Side-chain replacements in a minibinder designed against phosphopantetheine adenylyltransferase

The target was phosphopantetheine adenylyltransferase, an enzyme of coenzyme A biosynthesis. Its site comprised a largely hydrophobic stretch of β-strand and the surrounding helices and loops, which carried several charged residues.

Target sequence: MASIAVCPGSFDPVTYGHLDIIKRGAHIFEQVYVCVLNNSSKKPLFSVEERCELLREVTKDIPNITVETSQGLLIDYAKRKNAKAILRGLRAVSDFEYEMQGTSVNRVLDESIETFFMMTNNQYSFLSSSIVKEVARYNGSVSEFVPPEVELALQQKFRQG

Starting binder, 69 residues: HFPRLTREEIERILRKAVEKGDPIVLPEAEGVVQIGNVDEETFEKFKKIAKKFDPNAKVMWVEEFLRER

A model of the two together, with the target as the first chain:
């Protein structure tokens, strides 16, 4: 029986913090779907297509990873993939409390999926896509935060603008 | 109706996670919150949060959960 997990996120762009969780998930589960969320109200720096392409490039050596995008409810996507788990990273214990507030509503609806939380590696505990974009916007080095492919993509985005 | 992980699947997943030393929290499986590879202070913080949302939650270290077979 294949254990399938979905690892959702905006990935705008993907960081080493995201990759830490994705790699650990790929070790644990037989298949991991990395799902780029397409229904955020935020104005992303990268298009959905660009985010998927970067994810595929930086995960190309992990054979049980598939990158997809989805619109609509995450739980409906997980059902379509026959996933039994959602994989989420936590940077801090306070993230867990925030996540539990959201899951209380789903528990009432009796439509909850198991969520596995992993604390990010301590060296990435302060790392977010927002921080990476901010540093890159002002020509700071992000080489310690993102793979080279992502660093190049960030440089190209801010050179144009 | 959403398919759930079996006890055997949960145990296999948890063993793989703790083998690598990965900090992990599974907030509900078999009516138990399982927590692994965190220090005791962090465990107590997670436990406090879990009990805030369900005061009757049973919270265990992964190693304790695996021993209860």
């Amino acid at each position: 029986m294949a254990s399938i997990a979905v690892c959702p996120g905006s990935f705008d762009p993907v960081t080493y913090g995201h990759l830490d969780i994705i790699k650990r998930g790929a070790h644990i589960f037989e298949q991991v779907y990395v799902c780029v969320l397409n229904n955020s109200s935020k104005k992303p720096l990268f298009s959905v297509e660009e985010r998927c392409e970067l994810l595929r490039e930086v995960t190309k050596d992990i054979p049980n990873i598939t990158v997809e995008t989805s619109q609509g409810l995450l739980i409906d996507y997980a059902k379509r993939k026959n996933a039994k788990a959602i994989l989420r990273g936590l940077r801090a214990v306070s993230d867990f409390e925030y996540e539990m507030q959201g899951t209380s509503v789903n528990r009432v609806l009796d439509e909850s999926i198991e969520t596995f939380f992993m604390m990010t590696n301590n060296q990435y505990s302060f790392l977010s896509s927002s921080i990476v974009k901010e540093v890159a916007r002002y020509n700071g080095s992000v080489s310690e935060f993102v793979p080279p492919e992502v660093e190049l993509a960030l440089q190209q985005k801010f050179r144009q603008g | 109706h959403f398919p759930r992980l079996t006890r055997e699947e949960i145990e296999r997943i948890l063993r793989k996670a703790v083998e690598k030393g990965d900090p992990i929290v599974l907030p509900e499986a078999e009516g138990v919150v399982q927590i692994g590879n965190v220090d005791e202070e962090t465990f107590e913080k997670f436990k406090k949060i879990a009990k805030k949302f369900d005061p009757n939650a049973k919270v265990m270290w992964v190693e304790e959960f695996l021993r209860e077979r």

All structures and effects on binding were computed from a model of the interface, and none was measured. Each design was made from, and compared with, the best design up to that point, called the reference. Replacements were always in the binder.

Phe46Trp rendered the binder less sticky toward the target in the prediction. In the binder's second helix, Phe46 had nestled against target Leu90, Val93, Phe96 and Met119. The tryptophan variant could not be placed reliably, suggesting that this hydrophobic pocket had little room for a larger ring.

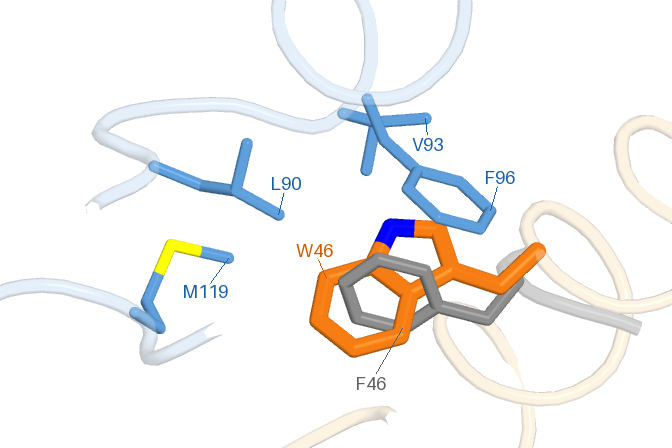
Phe46Trp beside target Leu90, Val93, Phe96 and Met119, with the old side chain gray, the new one orange and target residues blue. These views use one predicted model apiece and draw its polar contacts as dashes; the text follows the consensus of the predictions, so the two can differ.

The variant carrying Lys16Phe, Thr42Phe and Lys52Tyr showed a large loss in predicted affinity. Lys16, in the first helix, had rested on target Ile28. In the second helix, Thr42 had grazed target Val93 and Lys52 had formed a salt bridge with target Glu97. Tyrosine could not supply that charge, but without a dependable model of the complex the cause remained open.

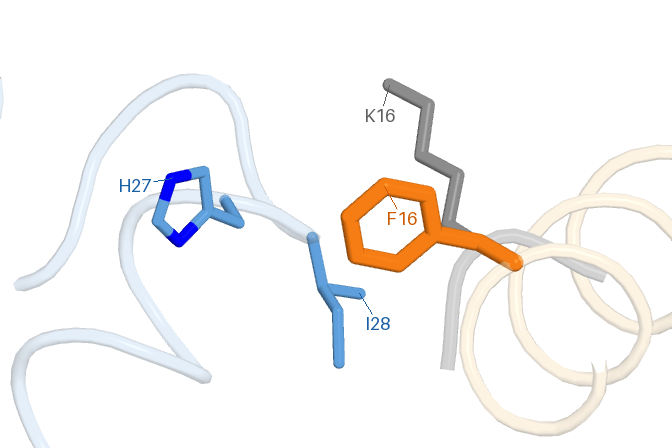
Lys16Phe beside target His27 and Ile28.

Pro27Asp with Glu28Gly was predicted to make the binder more potent at binding, and this design became the reference. In the binder's strand, Pro27 had lain against target Phe96 and Phe117, while Glu28 paired with target Arg107. Asp27 took over that salt bridge, touched target Met100 and formed a backbone hydrogen bond with target Thr115, whereas Gly28 only brushed target Glu114. Proline lacks a backbone NH, so its removal may have extended the strand pairing, although neither replacement was tested alone.

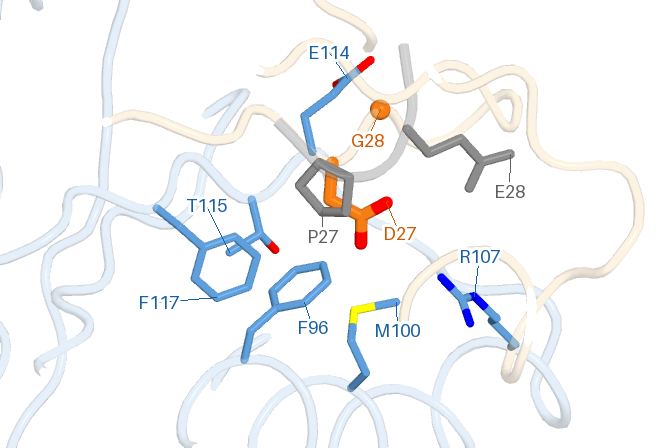
Pro27Asp and Glu28Gly with target Phe96, Met100, Arg107, Glu114, Thr115 and Phe117.

The Glu9Gly, Ala50Leu and Phe53Asn variant, set against the new reference, was modelled as a far weaker binder. Gly9, in the first helix, gave up a salt bridge with target Lys84. In the second helix, Phe53 had covered target Glu97, Met100 and Gln101, whereas Asn53 scarcely reached that methionine. Leu50 gained packing against target Phe96 and Met100, apparently too little to compensate.

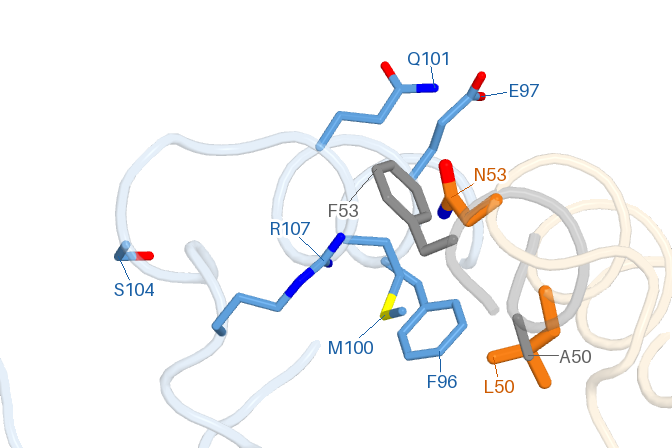
Phe53Asn and Ala50Leu with target Phe96, Glu97, Met100 and Gln101.

Leu14Pro left the binder much less sticky by computation, with no trustworthy placement on the target. Leu14 had made only glancing contact with target Phe116, so the likelier cause was proline disrupting the backbone hydrogen bonds of the binder's first helix.

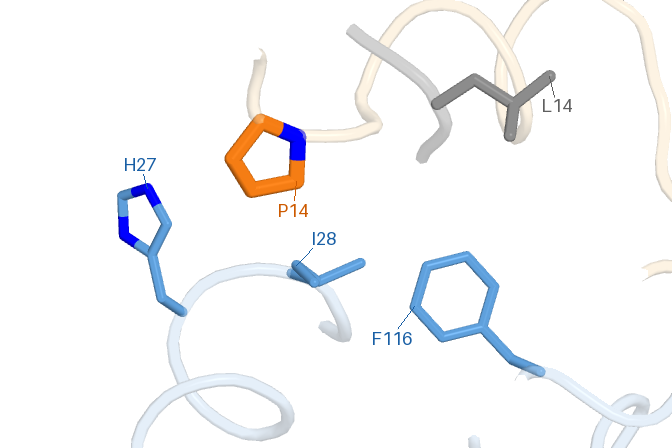
Leu14Pro, laid onto the earlier design's pose, near target His27, Ile28 and Phe116.

Combining Pro3Gln, Val25Glu and Gly28Thr brought a steep loss in computed affinity and left the binding geometry unresolved. Pro3, in the opening loop, and Gly28 had hardly met the target. Val25, in contrast, had paired its backbone with target Phe117 and packed against that residue and target Phe96. Placing a carboxylate among these rings was a plausible cause, though it was not isolated.

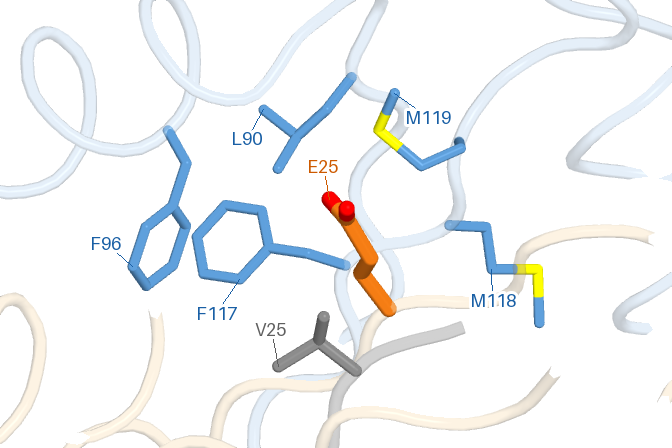
Val25Glu with target Leu90, Phe96, Phe117 and Met119.

Leu14Ile, Ile49Phe and Lys52His together were expected to make the binder far less potent at binding. Ile49, in the second helix, had contacted target Phe96 and Glu97, and Lys52 had paired with the same glutamate. Crowding by phenylalanine, histidine's mostly neutral ring or a β-branched residue in the first helix could each have contributed, but no reliable complex emerged to distinguish them.

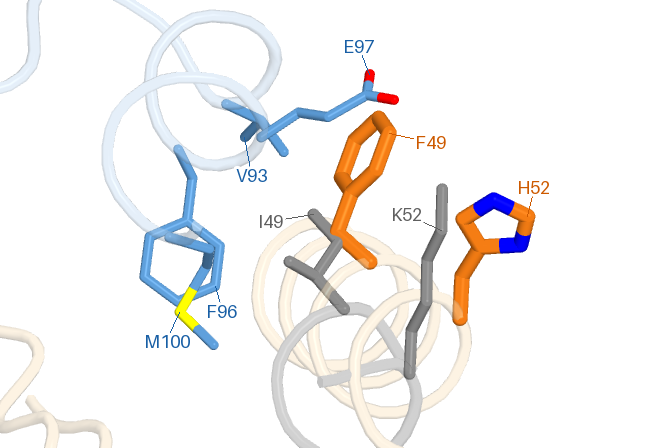
Ile49Phe and Lys52His with target Val93, Phe96, Glu97 and Met100.

The Leu26Met, Gly28Tyr and Ile49Tyr design was a much weaker predicted binder than the reference. Met26 kept the strand's contact with target Phe116, Tyr28 settled against target Glu114, and Tyr49 added target Val93 to the isoleucine's former partners. These contacts did not explain the decline.

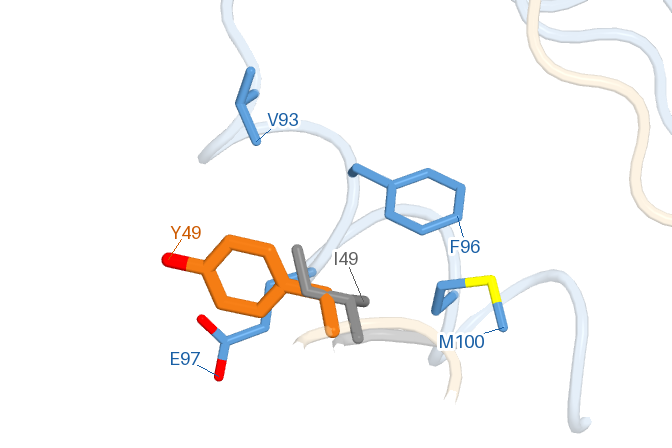
Ile49Tyr with target Val93, Phe96, Glu97 and Met100.

Lys20Arg made the modelled binder stickier and was carried forward. Lys20, in the first helix, had no persistent target contact in the reference, whereas Arg20 lay against target His27. The flat guanidinium group can pack well on a ring, which may have outweighed its nearness to the like charge of target Arg24.

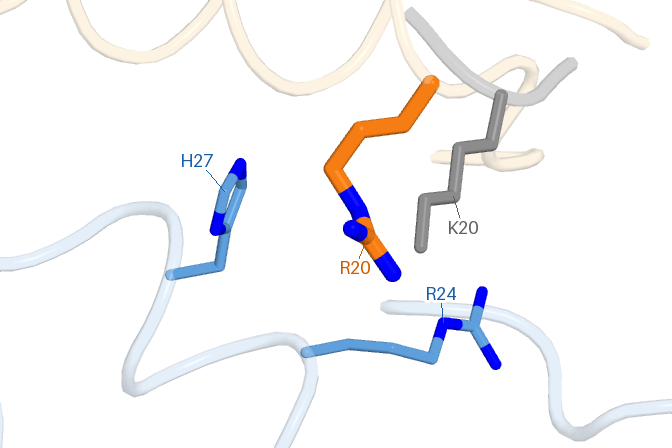
Lys20Arg with target Arg24 and His27.

The variant with Arg12Glu, Pro23Ala and Leu26Phe gained predicted affinity and became the reference. Leu26 had packed against target Phe116, and the broader Phe26 also reached target Glu114 and Thr115. Ala23, in the loop before the strand, preserved proline's packing and backbone hydrogen bond with target Met119. Glu12, in the first helix, lost a faint contact with target Met1. Elsewhere, binder Asp22 gained contact with target Met118, and binder Arg20 no longer sat close to target Arg24. Fuller coverage of the target strand may have helped, but no single replacement could be credited.

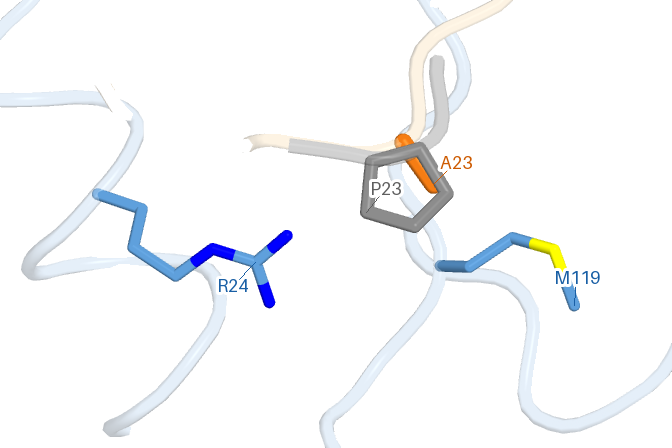
Pro23Ala with target Arg24 and Met119.

Asp27Met was computed to leave the binder about equally potent at binding, and Asp27 was retained. Methionine lost the salt bridge and hydrogen bond to target Arg107 but added packing against target Phe96 and Phe117. Both residues touched target Met100 and kept the backbone bond to target Thr115, so hydrophobic contact seemed able to substitute for the charge pair.

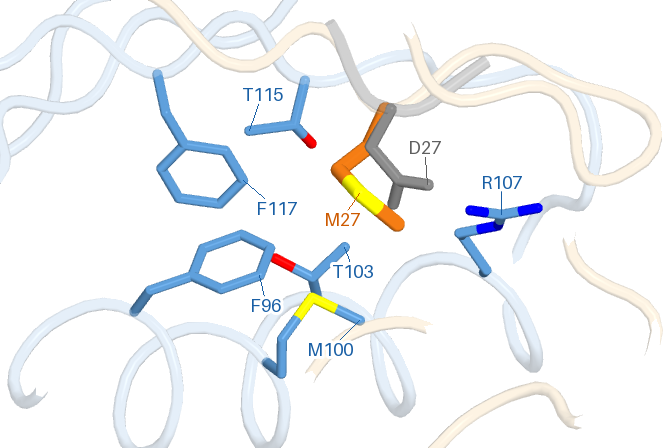
Asp27Met with target Phe96, Met100, Arg107, Thr115 and Phe117.

The Ile49Asn variant was predicted to be a weaker binder than the reference. Asparagine still met target Phe96 and Glu97, reached target Val93, and hydrogen-bonded to the backbone of target Ser94 and Glu97. Those bonds may not have repaid the cost of removing an amide from water.

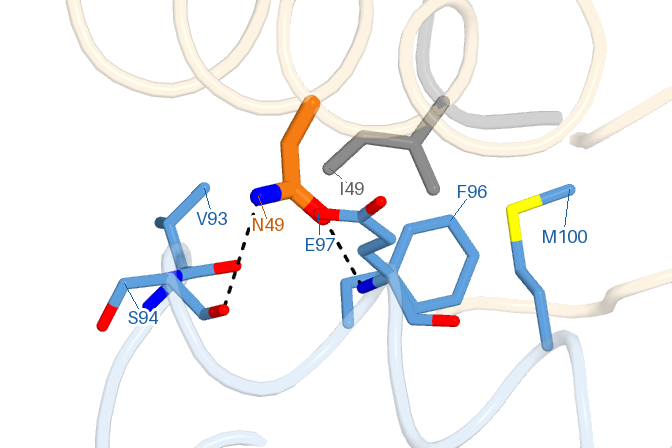
Ile49Asn with target Val93, Ser94, Phe96 and Glu97.

Pro3Glu, Ala29Lys and Ile49Leu rendered the binder less sticky in the model. In the loop after the strand, Lys29 kept alanine's packing and hydrogen bond with target Glu114 but lost contact with target Ser112. Glu3 remained peripheral, and Leu49 had the same partners as isoleucine. These small differences identified no clear cause.

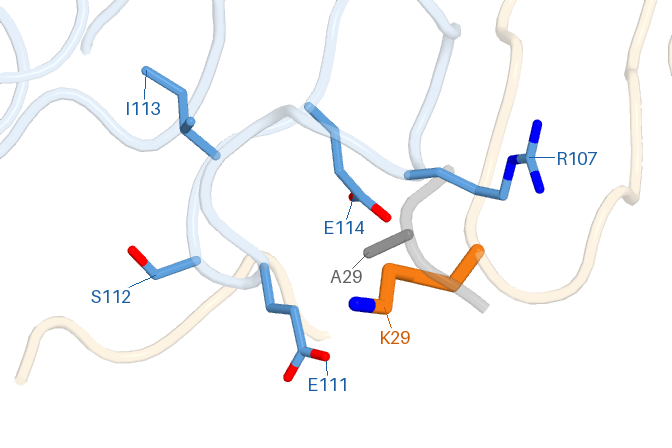
Ala29Lys with target Arg107, Ser112 and Glu114.

Variant Asp22Arg suffered a large loss in computed affinity. Asp22, in the loop before the strand, had formed a salt bridge with target Arg24 and touched target Met118, while arginine found no lasting partner. The binder shifted, separating its Ala23 from target Met119 and its Ile24 from target Phe116. Turning an attraction into a repulsion probably unsettled the strand pairing.

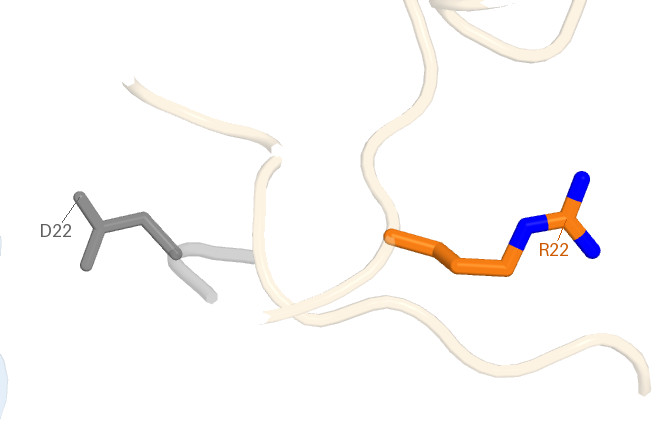
Asp22Arg, with the old binder laid onto the new pose.

Lys16Val, Asp22Ile and Asp27Trp were predicted to leave the binder much less potent at binding. Val16 largely withdrew from target Ile28. Ile22 packed against target Arg24, Ile28 and Met118, and Trp27 against target Met100 and Arg107, but neither could keep its predecessor's salt bridge. Since Asp27Met had been tolerated, the charge at position 22 seemed the costlier loss, though tryptophan's bulk or the shorter valine may also have mattered.

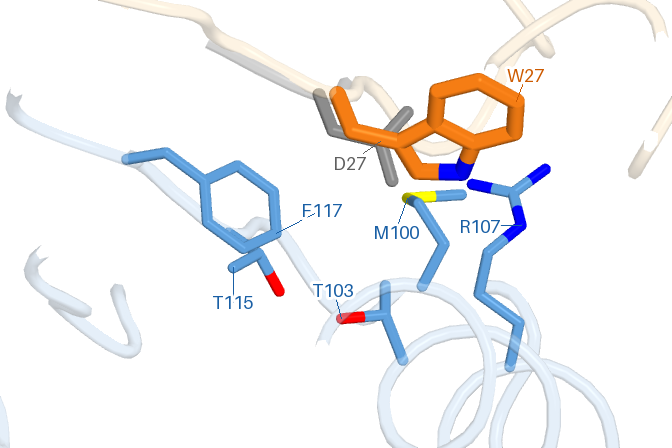
Asp27Trp with target Met100, Arg107, Thr115 and Phe117.

The Pro3Tyr and Phe46Ser variant was modelled as a far weaker binder. Tyr3 only skimmed target Asn82 and Lys84. Ser46 retained contact with target Phe96 but lost target Leu90, Val93 and Met119, presumably leaving the hydrophobic pocket underfilled.

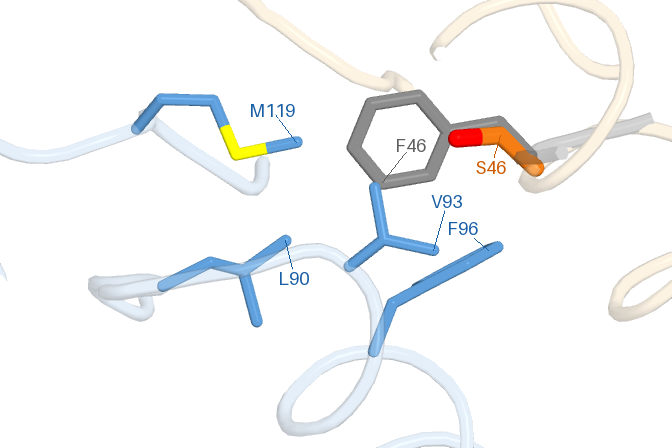
Phe46Ser with target Leu90, Val93, Phe96 and Met119.

Ile24Trp with Thr42Leu made the binder far less sticky in the prediction. In the strand, Trp24 lay against target Phe116 and Met118, as isoleucine had, and Leu42 still only grazed target Val93. Nearby, binder Asp22 lost target Met118 and binder Arg20 approached the like-charged target Arg24. The large indole may have displaced its neighbours, although its effect was not isolated.

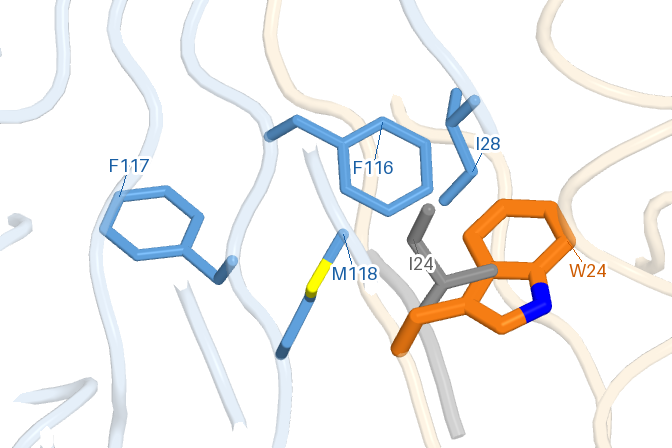
Ile24Trp with target Ile28, Phe116 and Met118.

Pro3Tyr alone produced essentially no change in predicted affinity and was not adopted. Tyrosine leaned on target Lys84, which proline had scarcely reached, without evident benefit. This pointed to Phe46Ser as the main source of the loss when the two had been combined.

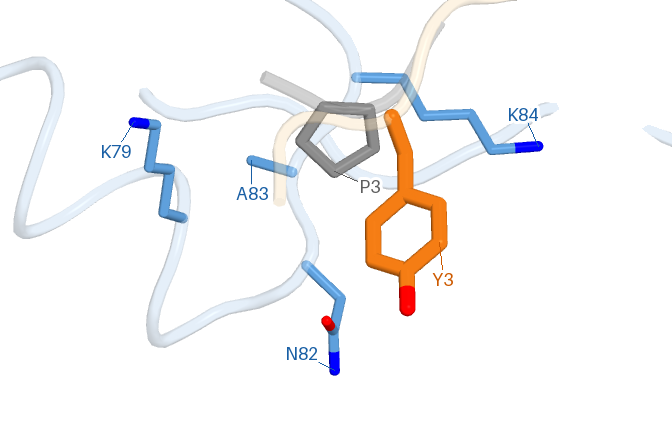
Pro3Tyr with target Lys79, Asn82, Ala83 and Lys84.

Glu9Leu with Ile13Glu was expected to render the binder far less potent at binding. Leu9 forfeited the salt bridge to target Lys84. Ile13, also in the first helix, had packed against target Ser3, Ile28, Phe29 and Phe116. Glutamate hydrogen-bonded to the serine but lost target Phe116 and brought a charge onto a hydrophobic patch. Either replacement could have been costly.

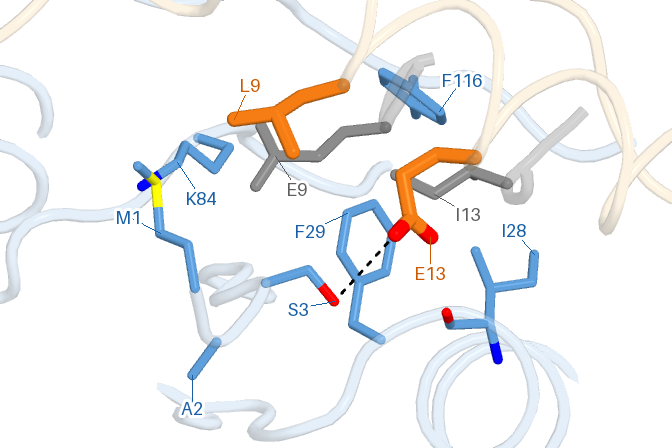
Ile13Glu and Glu9Leu with target Ser3, Ile28, Phe29, Lys84 and Phe116.

The best design overall carried Arg12Glu, Lys20Arg, Pro23Ala, Leu26Phe, Pro27Asp and Glu28Gly. It was predicted to bind far better than the starting binder, and its interface was modelled with confidence.

Final sequence: HFPRLTREEIEEILRKAVERGDAIVFDGAEGVVQIGNVDEETFEKFKKIAKKFDPNAKVMWVEEFLRER

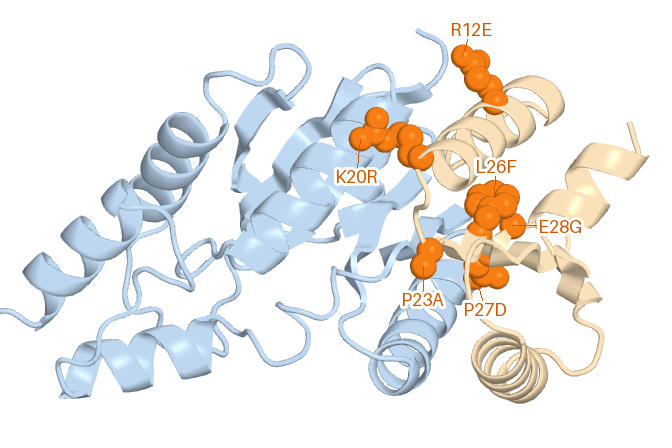
The final complex, with the target pale blue, the binder pale orange and side chains that differ from the start as orange spheres.

Overall, the predictions favored a binder whose backbone at positions 23, 25 and 27 paired with target Met119, Phe117 and Thr115, respectively. Along this segment they favored compact hydrophobic residues at 24 and 25, and phenylalanine at 26 as part of a combined change. Position 27 accepted either aspartate, pairing with target Arg107, or methionine, packing on the nearby rings. In the binder's helices, the preferred side chains were hydrophobic: Ile13 against target Ile28, Phe29 and Phe116, Phe46 and Ile49 around target Phe96, and Phe53 over target Met100. Around this core, the favored design placed Arg20 on target His27 and matched Asp22, Glu9 and Lys52 to target Arg24, Lys84 and Glu97, respectively.

The evidence was most direct at binder positions 20, 22, 27, 46 and 49, where interface residues were replaced singly. The predictions argued against a positive charge at 22, a larger or much smaller residue at 46, asparagine at 49 and proline within the first helix. Less directly, they disfavored charges at 13 and 25, and bulky rings at 24 and 49, even where these kept or added contacts.